A loop tyrosine, with a glutamate right beside it, is the most distinctive residue at this site, which also takes in one face of a helix and parts of the nearby strands. The target is a glycerol dehydratase reactivase beta/small subunit family protein from Clostridiaceae, and the binder is a nanobody. Every structure and outcome here is a computer prediction, and none has been tested at the bench.

Target sequence: MKTKRPVIKVFVTKTSEAFLKEVLAGIEEEGVLYEVESCEYGSAKDLATIAAAESLLETGIGIDKEFACITICKLPKNSALQSYSCLDNAQLRLAGSNAARIIKGLPLKY

Starting nanobody: QVQLVETGGGLVQPGGSLRLSCTASGFTFSDKSMTWYRQAPGKQRELVAVISANSSSSNYTDSVRGRFTISRDNTKNMVYLQMNSLKPEDTAVYYCNVKPKNSWGQGTQVTVSS

Here is the predicted structure of the unmutated complex.
């Protein structure tokens, strides 16, 4: 029997890995565990959608060249909650910290 | 080696239904999330749906939510896509996949036309 850990799943395209550091720092600041997967294909929104479906915390982040997106997988609905521009390190930090804060039930940062 | 075989596509009128099937081999199917993607002519391949390994969660792109249902049968290594209320915009080649593999089958053509 495989044991899954309760982590935020972070999917990033291979060409966008440079943006990963700041997003992960945001998650780490909030003390939530994560697992990263490098992907060959997908938009930030699509990647977040797949990542959320795989997360025991039902929370996924997808990162492409333009955006970091957070998705929360809740039945019966699913939608991207927020998109954060990769042009701004502060936005990337917020993507990570807000994903973690949603799980913890804390107010989002802006 | 991963093999993915999609079937069930066809020509259907707007408002109709189709059920796509995907047979998967070359990996431990029951341990992996499965996805459906589609690619219309001249467009990028886009996610349609995802289902977790134990079917405990599923997720959909906004354009198909409420109309499409992803399911799987781990005893047969199969994943399905029930497509209802089809629209011309759903016309595409549909692919199943095992995330996060970049290994694709031939796909199955779905054409929605009057």

Numbering runs sequentially along each chain, with no antibody scheme. The tyrosine is the target's Tyr41, and the helix carries Asp46, Thr49, Ile50, Ala53 and Glu54. At the outset, the nanobody's framework Arg45 meets Tyr41, while its framework Leu47 and its CDR1 and CDR2 lie against the helix. Each mutant is compared with the parent sequence, meaning the best design up to that point.

The first mutant changes asparagine 102 to serine in CDR3, where the asparagine only grazes the target's Glu40. Predicted binding is unchanged, and the parent sequence stays. Ser102 brushes the target's Glu40 and Tyr41, so one marginal polar contact seems to have been traded for another.

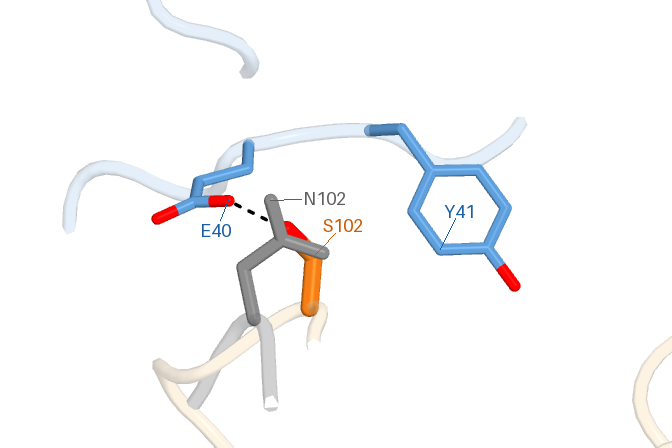
Asparagine 102 to serine near the target's Glu40 and Tyr41, with the old side chain in gray, the new one in orange and target residues in blue. The close-ups each come from a single predicted structure, whose polar contacts are dashed; the text counts only contacts that most of the models share.

Next come serine 33 to methionine in CDR1 and serine 57 to threonine in CDR2, together. Ser33 lies against the target's Glu54 and hydrogen bonds to it, while Ser57 bonds to the backbone of the target's Ala53. Predicted binding is sharply reduced, and the pair is dropped. The mutant cannot be placed reliably on the target. Methionine is longer than serine and has no hydroxyl to offer Glu54, which makes it a plausible cause, but the threonine could share the blame.

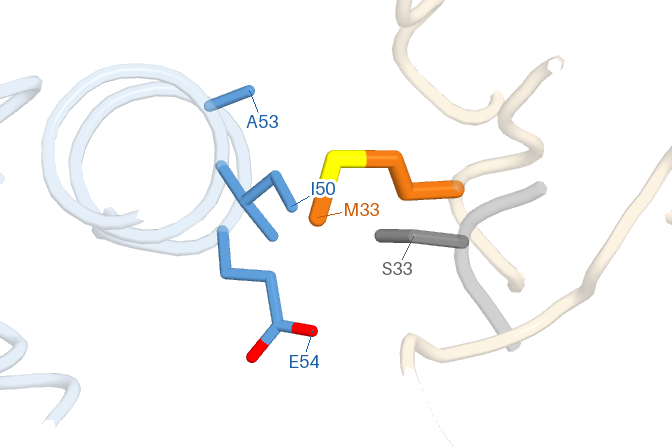
Serine 33 to methionine, with the target's Ile50, Ala53 and Glu54.

Threonine 35 to tyrosine alters a CDR1 residue that rests on the target's Ile50. This brings a large reduction in predicted binding, so threonine stays. No trustworthy complex emerges, probably because an aromatic ring needs more room than there is between the nanobody and the helix.

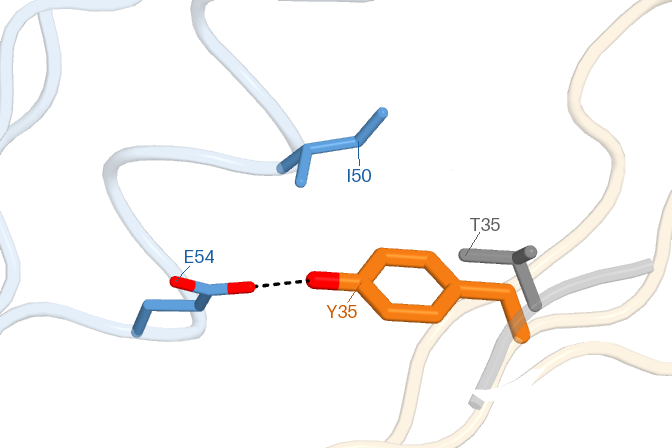
Threonine 35 to tyrosine, with the target's Ile50 and Glu54.

Another mutant combines serine 57 to methionine with asparagine 102 to histidine. The serine bonds to the backbone of the target's Ala53, and the asparagine just reaches its Glu40. Predicted binding holds level, and neither mutation is kept. Met57 gives up the hydrogen bond and lies against the target's Ala53, Glu58 and Cys73. His102 skims the target's Tyr41, which also gains a hydrogen bond from the nanobody's Asn97 and contact with its Pro100. Position 57 appears to have room for a long side chain, though gains and losses may be cancelling.

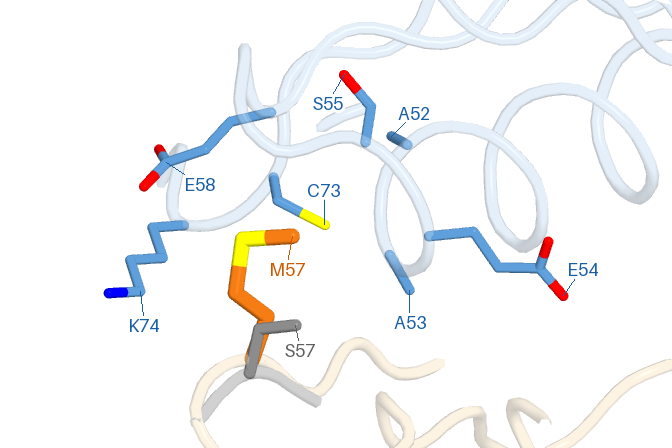
Serine 57 to methionine, with target residues including Ala53, Glu58 and Cys73.

Serine 58 to asparagine changes a CDR2 residue in faint contact with the target's Cys73. With predicted binding essentially unchanged, the parent sequence stands. Asn58 remains at the fringe, near the target's Cys73 and Lys74. A salt bridge appears elsewhere, between the nanobody's Lys101 and the target's Glu40, without any evident benefit.

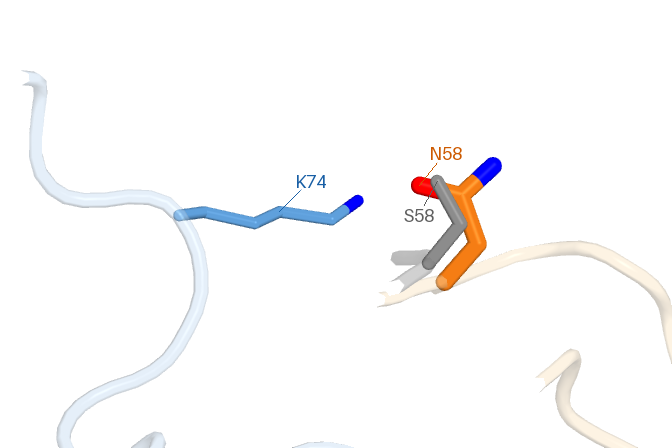
Serine 58 to asparagine, with the target's Lys74.

Also in CDR2 is serine 52 to asparagine, where the serine lightly touches the target's Ala53. Predicted binding is improved, and this mutant becomes the parent sequence. Asn52 makes only slight contact with the target's Lys4 and Ala53. The bridge from the nanobody's Lys101 to the target's Glu40 appears again, but it did not help the previous mutant, so the contacts leave this gain unexplained.

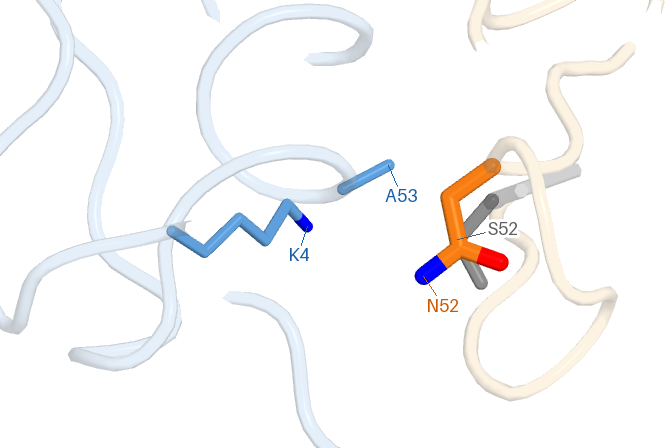
Serine 52 to asparagine, with the target's Lys4 and Ala53.

Serine 33 to threonine revisits the residue that sits on the target's Glu54 and hydrogen bonds to it. The mutation makes no real difference to predicted binding and is not retained. Thr33 keeps both interactions, and the nanobody's Ser57 settles against the target's Ala53. An extra methyl group seems acceptable here when the hydroxyl is preserved.

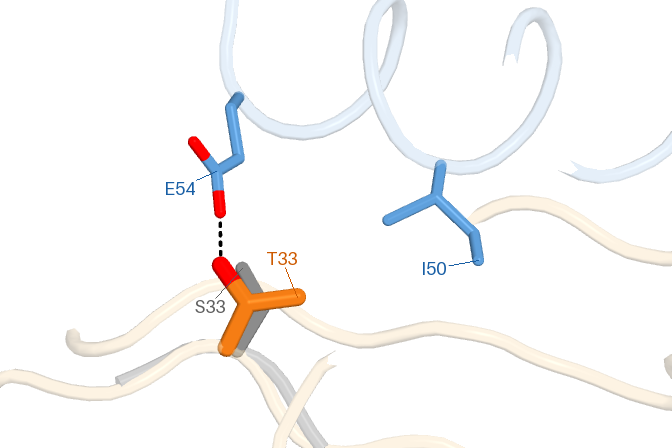
Serine 33 to threonine, with the target's Ile50 and Glu54.

In CDR3, lysine 99 to glutamate replaces a side chain that leans on the target's Glu37 and forms salt bridges with Glu37 and Glu54. Predicted binding is greatly reduced, and the mutant is discarded. Its position on the target is too uncertain to read contacts from. The likely trouble is repulsion, since a negative charge now occupies a position flanked by acidic target residues.

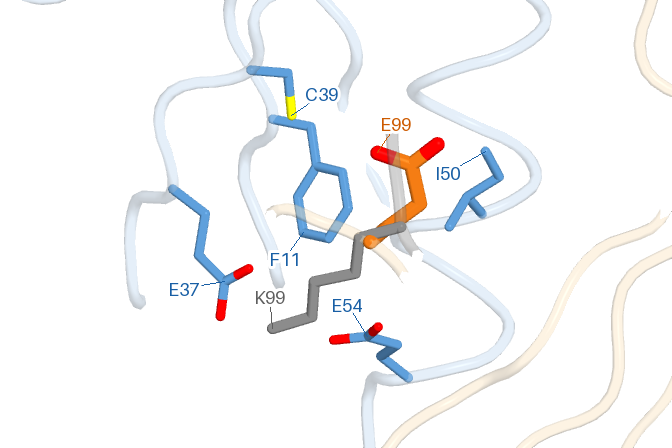
Lysine 99 to glutamate, with the target's Phe11, Glu37, Cys39, Ile50 and Glu54.

The following mutant pairs lysine 99 to tryptophan with lysine 101 to serine. Lys99 has salt bridges to the target's Glu37 and Glu54, and Lys101 has one to its Glu40. Predicted binding is greatly improved, and both mutations enter the parent sequence. Trp99 nestles against the target's Phe11, Cys39, Tyr41, Leu47 and Ile50 and hydrogen bonds to its Glu37. Ser101 bonds through its backbone to the target's Tyr41, and the nanobody's Asn102 now rests on that tyrosine too. Some contacts go, including the one between the nanobody's Thr35 and the target's Ile50.

A reasonable reading is that the target's glutamates border a hydrophobic patch, and covering it with a broad ring is worth more than salt bridges that must compete with water. Because the mutations arrive together, though, the gain belongs to the pair.

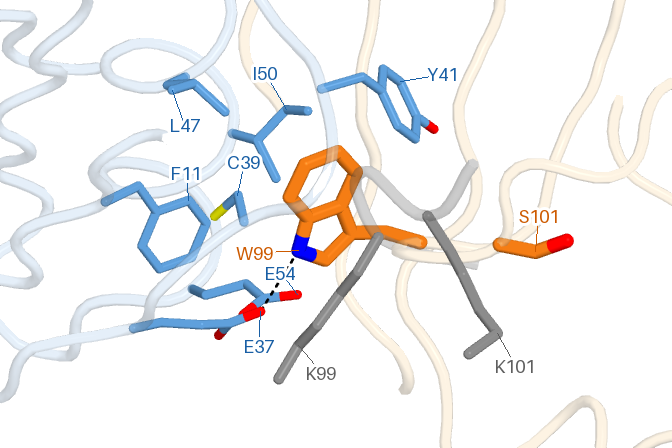
Lysine 99 to tryptophan and lysine 101 to serine, with target residues including Phe11, Glu37, Cys39, Tyr41, Leu47 and Ile50.

Tryptophan 99 to arginine is then tried with proline 100 to glycine. The tryptophan covers that patch, while the proline only brushes the target's Glu37 and Tyr41. The result is reduced predicted binding, so the parent sequence is kept. Arg99 restores salt bridges to the target's Glu37 and Glu54 and touches its Phe11, but no longer lies against Cys39, Tyr41, Leu47 or Ile50. Gly100 makes backbone hydrogen bonds with the target's Glu40 and Tyr41, while the bond from the nanobody's Ser101 disappears. This fits the idea that hydrophobic coverage outweighs charge pairing here, although glycine may also loosen the loop.

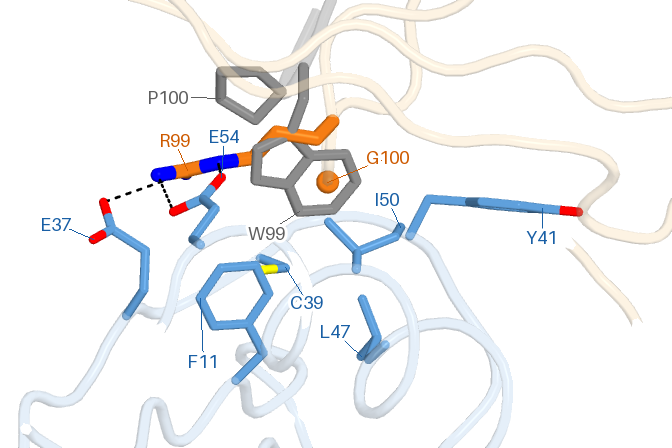
Tryptophan 99 to arginine and proline 100 to glycine, with target residues including Phe11, Glu37, Tyr41 and Glu54.

Valine 50 to glycine removes a CDR2 side chain that sits on the target's Thr49, Ile50 and Ala53. Predicted binding is reduced by a wide margin, and valine stays. No dependable binding arrangement is found. Glycine probably leaves a gap over the helix, and it may also make the nanobody's strand less stable.

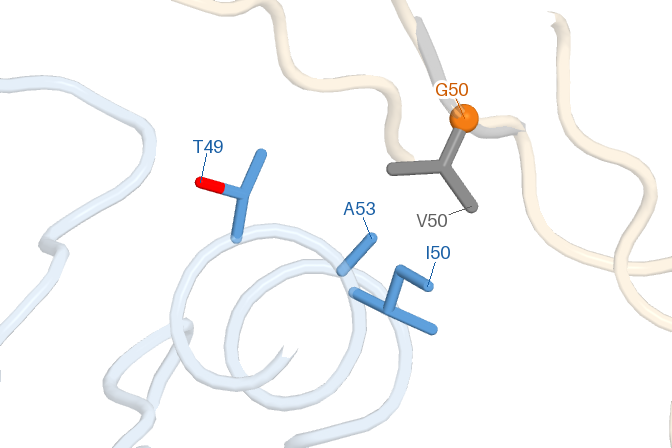
Valine 50 to glycine, overlaid on the parent's pose, with the target's Thr49, Ile50 and Ala53.

Back in CDR3, proline 100 to isoleucine comes with serine 101 to leucine. The proline is in light contact with the target's Glu37 and Tyr41, and the serine's backbone bonds to Tyr41. Here predicted binding is heavily reduced, and neither mutation goes forward. Yet Ile100 and Leu101 keep those same contacts, and the nanobody's Trp99 even adds a backbone bond to the target's Tyr41. The contacts do not account for the loss. An altered loop shape or exposed hydrophobic side chains are possibilities.

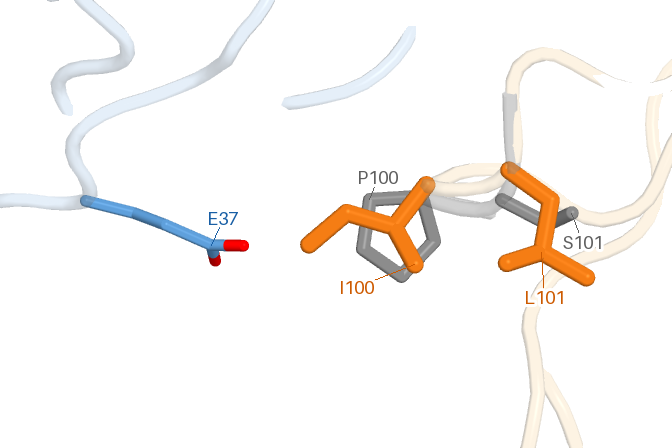
Proline 100 to isoleucine and serine 101 to leucine, with the target's Glu37.

Serine 58 to threonine returns to the residue that grazes the target's Cys73. Predicted binding stays about where it is, and so does the parent sequence. Thr58 makes the same faint contact, which suggests, as asparagine did, that this position contributes little.

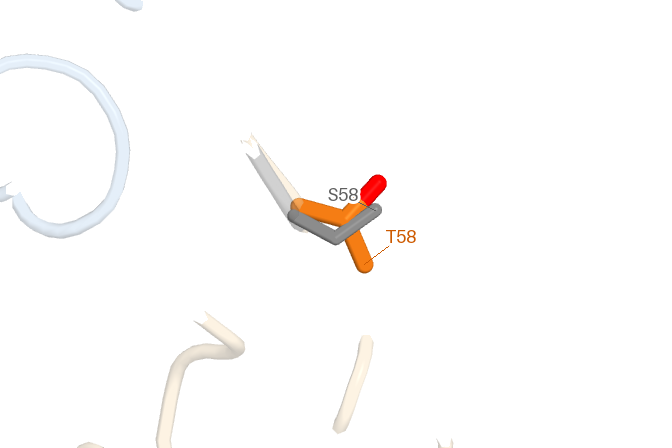
Serine 58 to threonine, with no target residue near enough to be drawn.

Valine 50 to tyrosine is combined with serine 58 to aspartate. The valine rests on the target's Thr49, Ile50 and Ala53, and the serine just reaches its Cys73. A steep reduction in predicted binding rules the pair out. The mutant finds no convincing placement. Tyrosine may be too bulky against the helix, which together with the glycine result would imply a snug fit at position 50. The aspartate's charge is not tested alone, however, and could contribute.

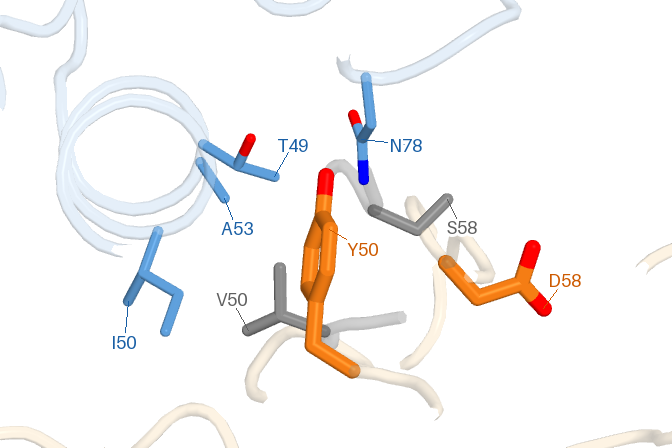
Valine 50 to tyrosine and serine 58 to aspartate, with the target's Thr49, Ile50, Ala53 and Asn78.

Asparagine 102 to lysine changes a residue that, in the current parent sequence, hydrogen bonds to the target's Glu40 and lies against Glu40 and Tyr41. Predicted binding is improved, and the mutation is carried forward. Lys102 forms a salt bridge with the target's Glu40 while staying on Tyr41, and the nanobody's Asn52 gains a hydrogen bond to the backbone of the target's Ala53. Lysine seems suited to both neighbors, with a hydrocarbon stem for the ring and a positive tip for the acid. The earlier serine and histidine lacked that combination, though they were tried with a different CDR3.

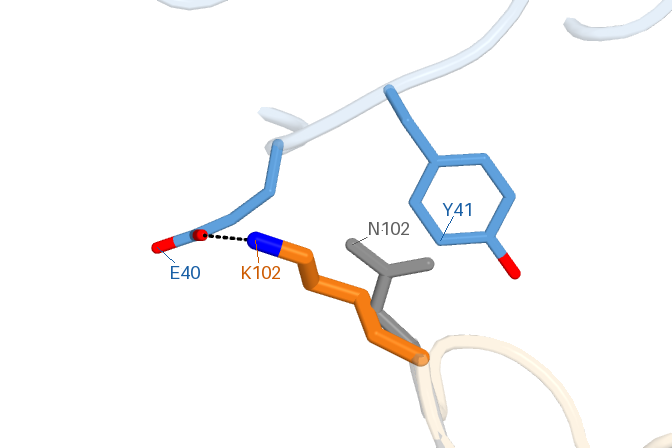
Asparagine 102 to lysine, with the target's Glu40 and Tyr41.

Serine 33 to arginine again replaces the small residue that touches and hydrogen bonds to the target's Glu54. Predicted binding is strongly reduced, so serine remains. Arg33 does form salt bridges with the target's Glu37 and Glu54, but the nanobody shifts. Its framework Leu47 loses hold of the target's Asp46 and Thr49, while its Tyr37 and Arg45 come to rest on the target's Tyr41. The long side chain probably fits only by displacing the binder, which agrees with threonine being tolerated and the methionine-containing mutant faring poorly.

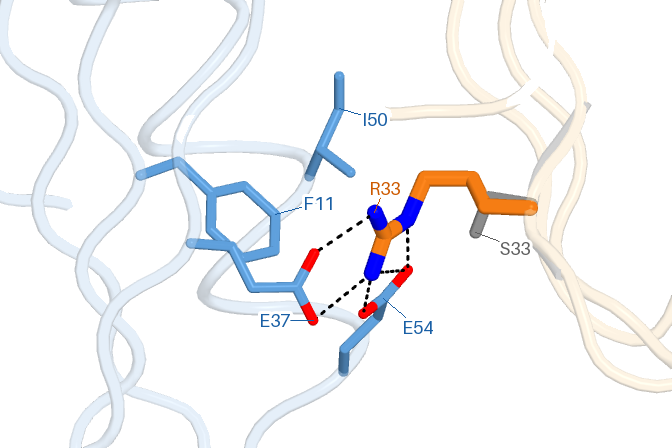
Serine 33 to arginine, with the parent overlaid on the mutant's pose, and the target's Phe11, Glu37, Ile50 and Glu54.

The best design overall carries serine 52 to asparagine, lysine 99 to tryptophan, lysine 101 to serine and asparagine 102 to lysine. Its predicted binding is greatly improved over the start, and its interface is modelled with confidence.

Final nanobody: QVQLVETGGGLVQPGGSLRLSCTASGFTFSDKSMTWYRQAPGKQRELVAVINANSSSSNYTDSVRGRFTISRDNTKNMVYLQMNSLKPEDTAVYYCNVWPSKSWGQGTQVTVSS

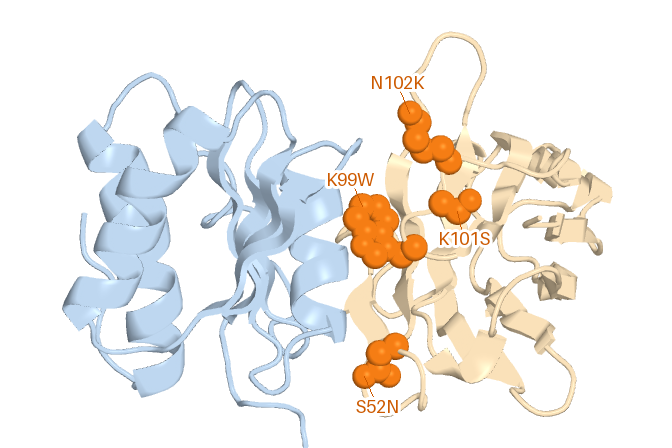
The whole final complex, with the target in pale blue, the nanobody in pale orange and the side chains that differ from the start as orange spheres.

The predictions favor a binder that covers the target's patch of Phe11, Cys39, Tyr41, Leu47 and Ile50 with a large aromatic side chain, here Trp99, accompanied by Pro100 and Ser101. Next to it, they favor a long positive residue at binder position 102 that lies on the target's Tyr41 and pairs with its Glu40.

Along the helix, the preference is for compact side chains: the nanobody's Leu47 and Val50 for hydrophobic contact, a small hydroxyl at position 33 for the target's Glu54, and Asn52 and Asn59 for the backbone of the target's Ala53 and Thr49. The nanobody's framework Asp62 and Arg65 add hydrogen bonds to the target's loop from Cys73 to Ser79, though neither is varied here.

The predictions argue against bulk at binder positions 33 and 35, removing the side chain at 50 and probably enlarging it, a negative charge at 99, and isoleucine with leucine at 100 and 101. On this target, a new salt bridge looks worthwhile only when it leaves the hydrophobic contacts and the fit against the helix intact.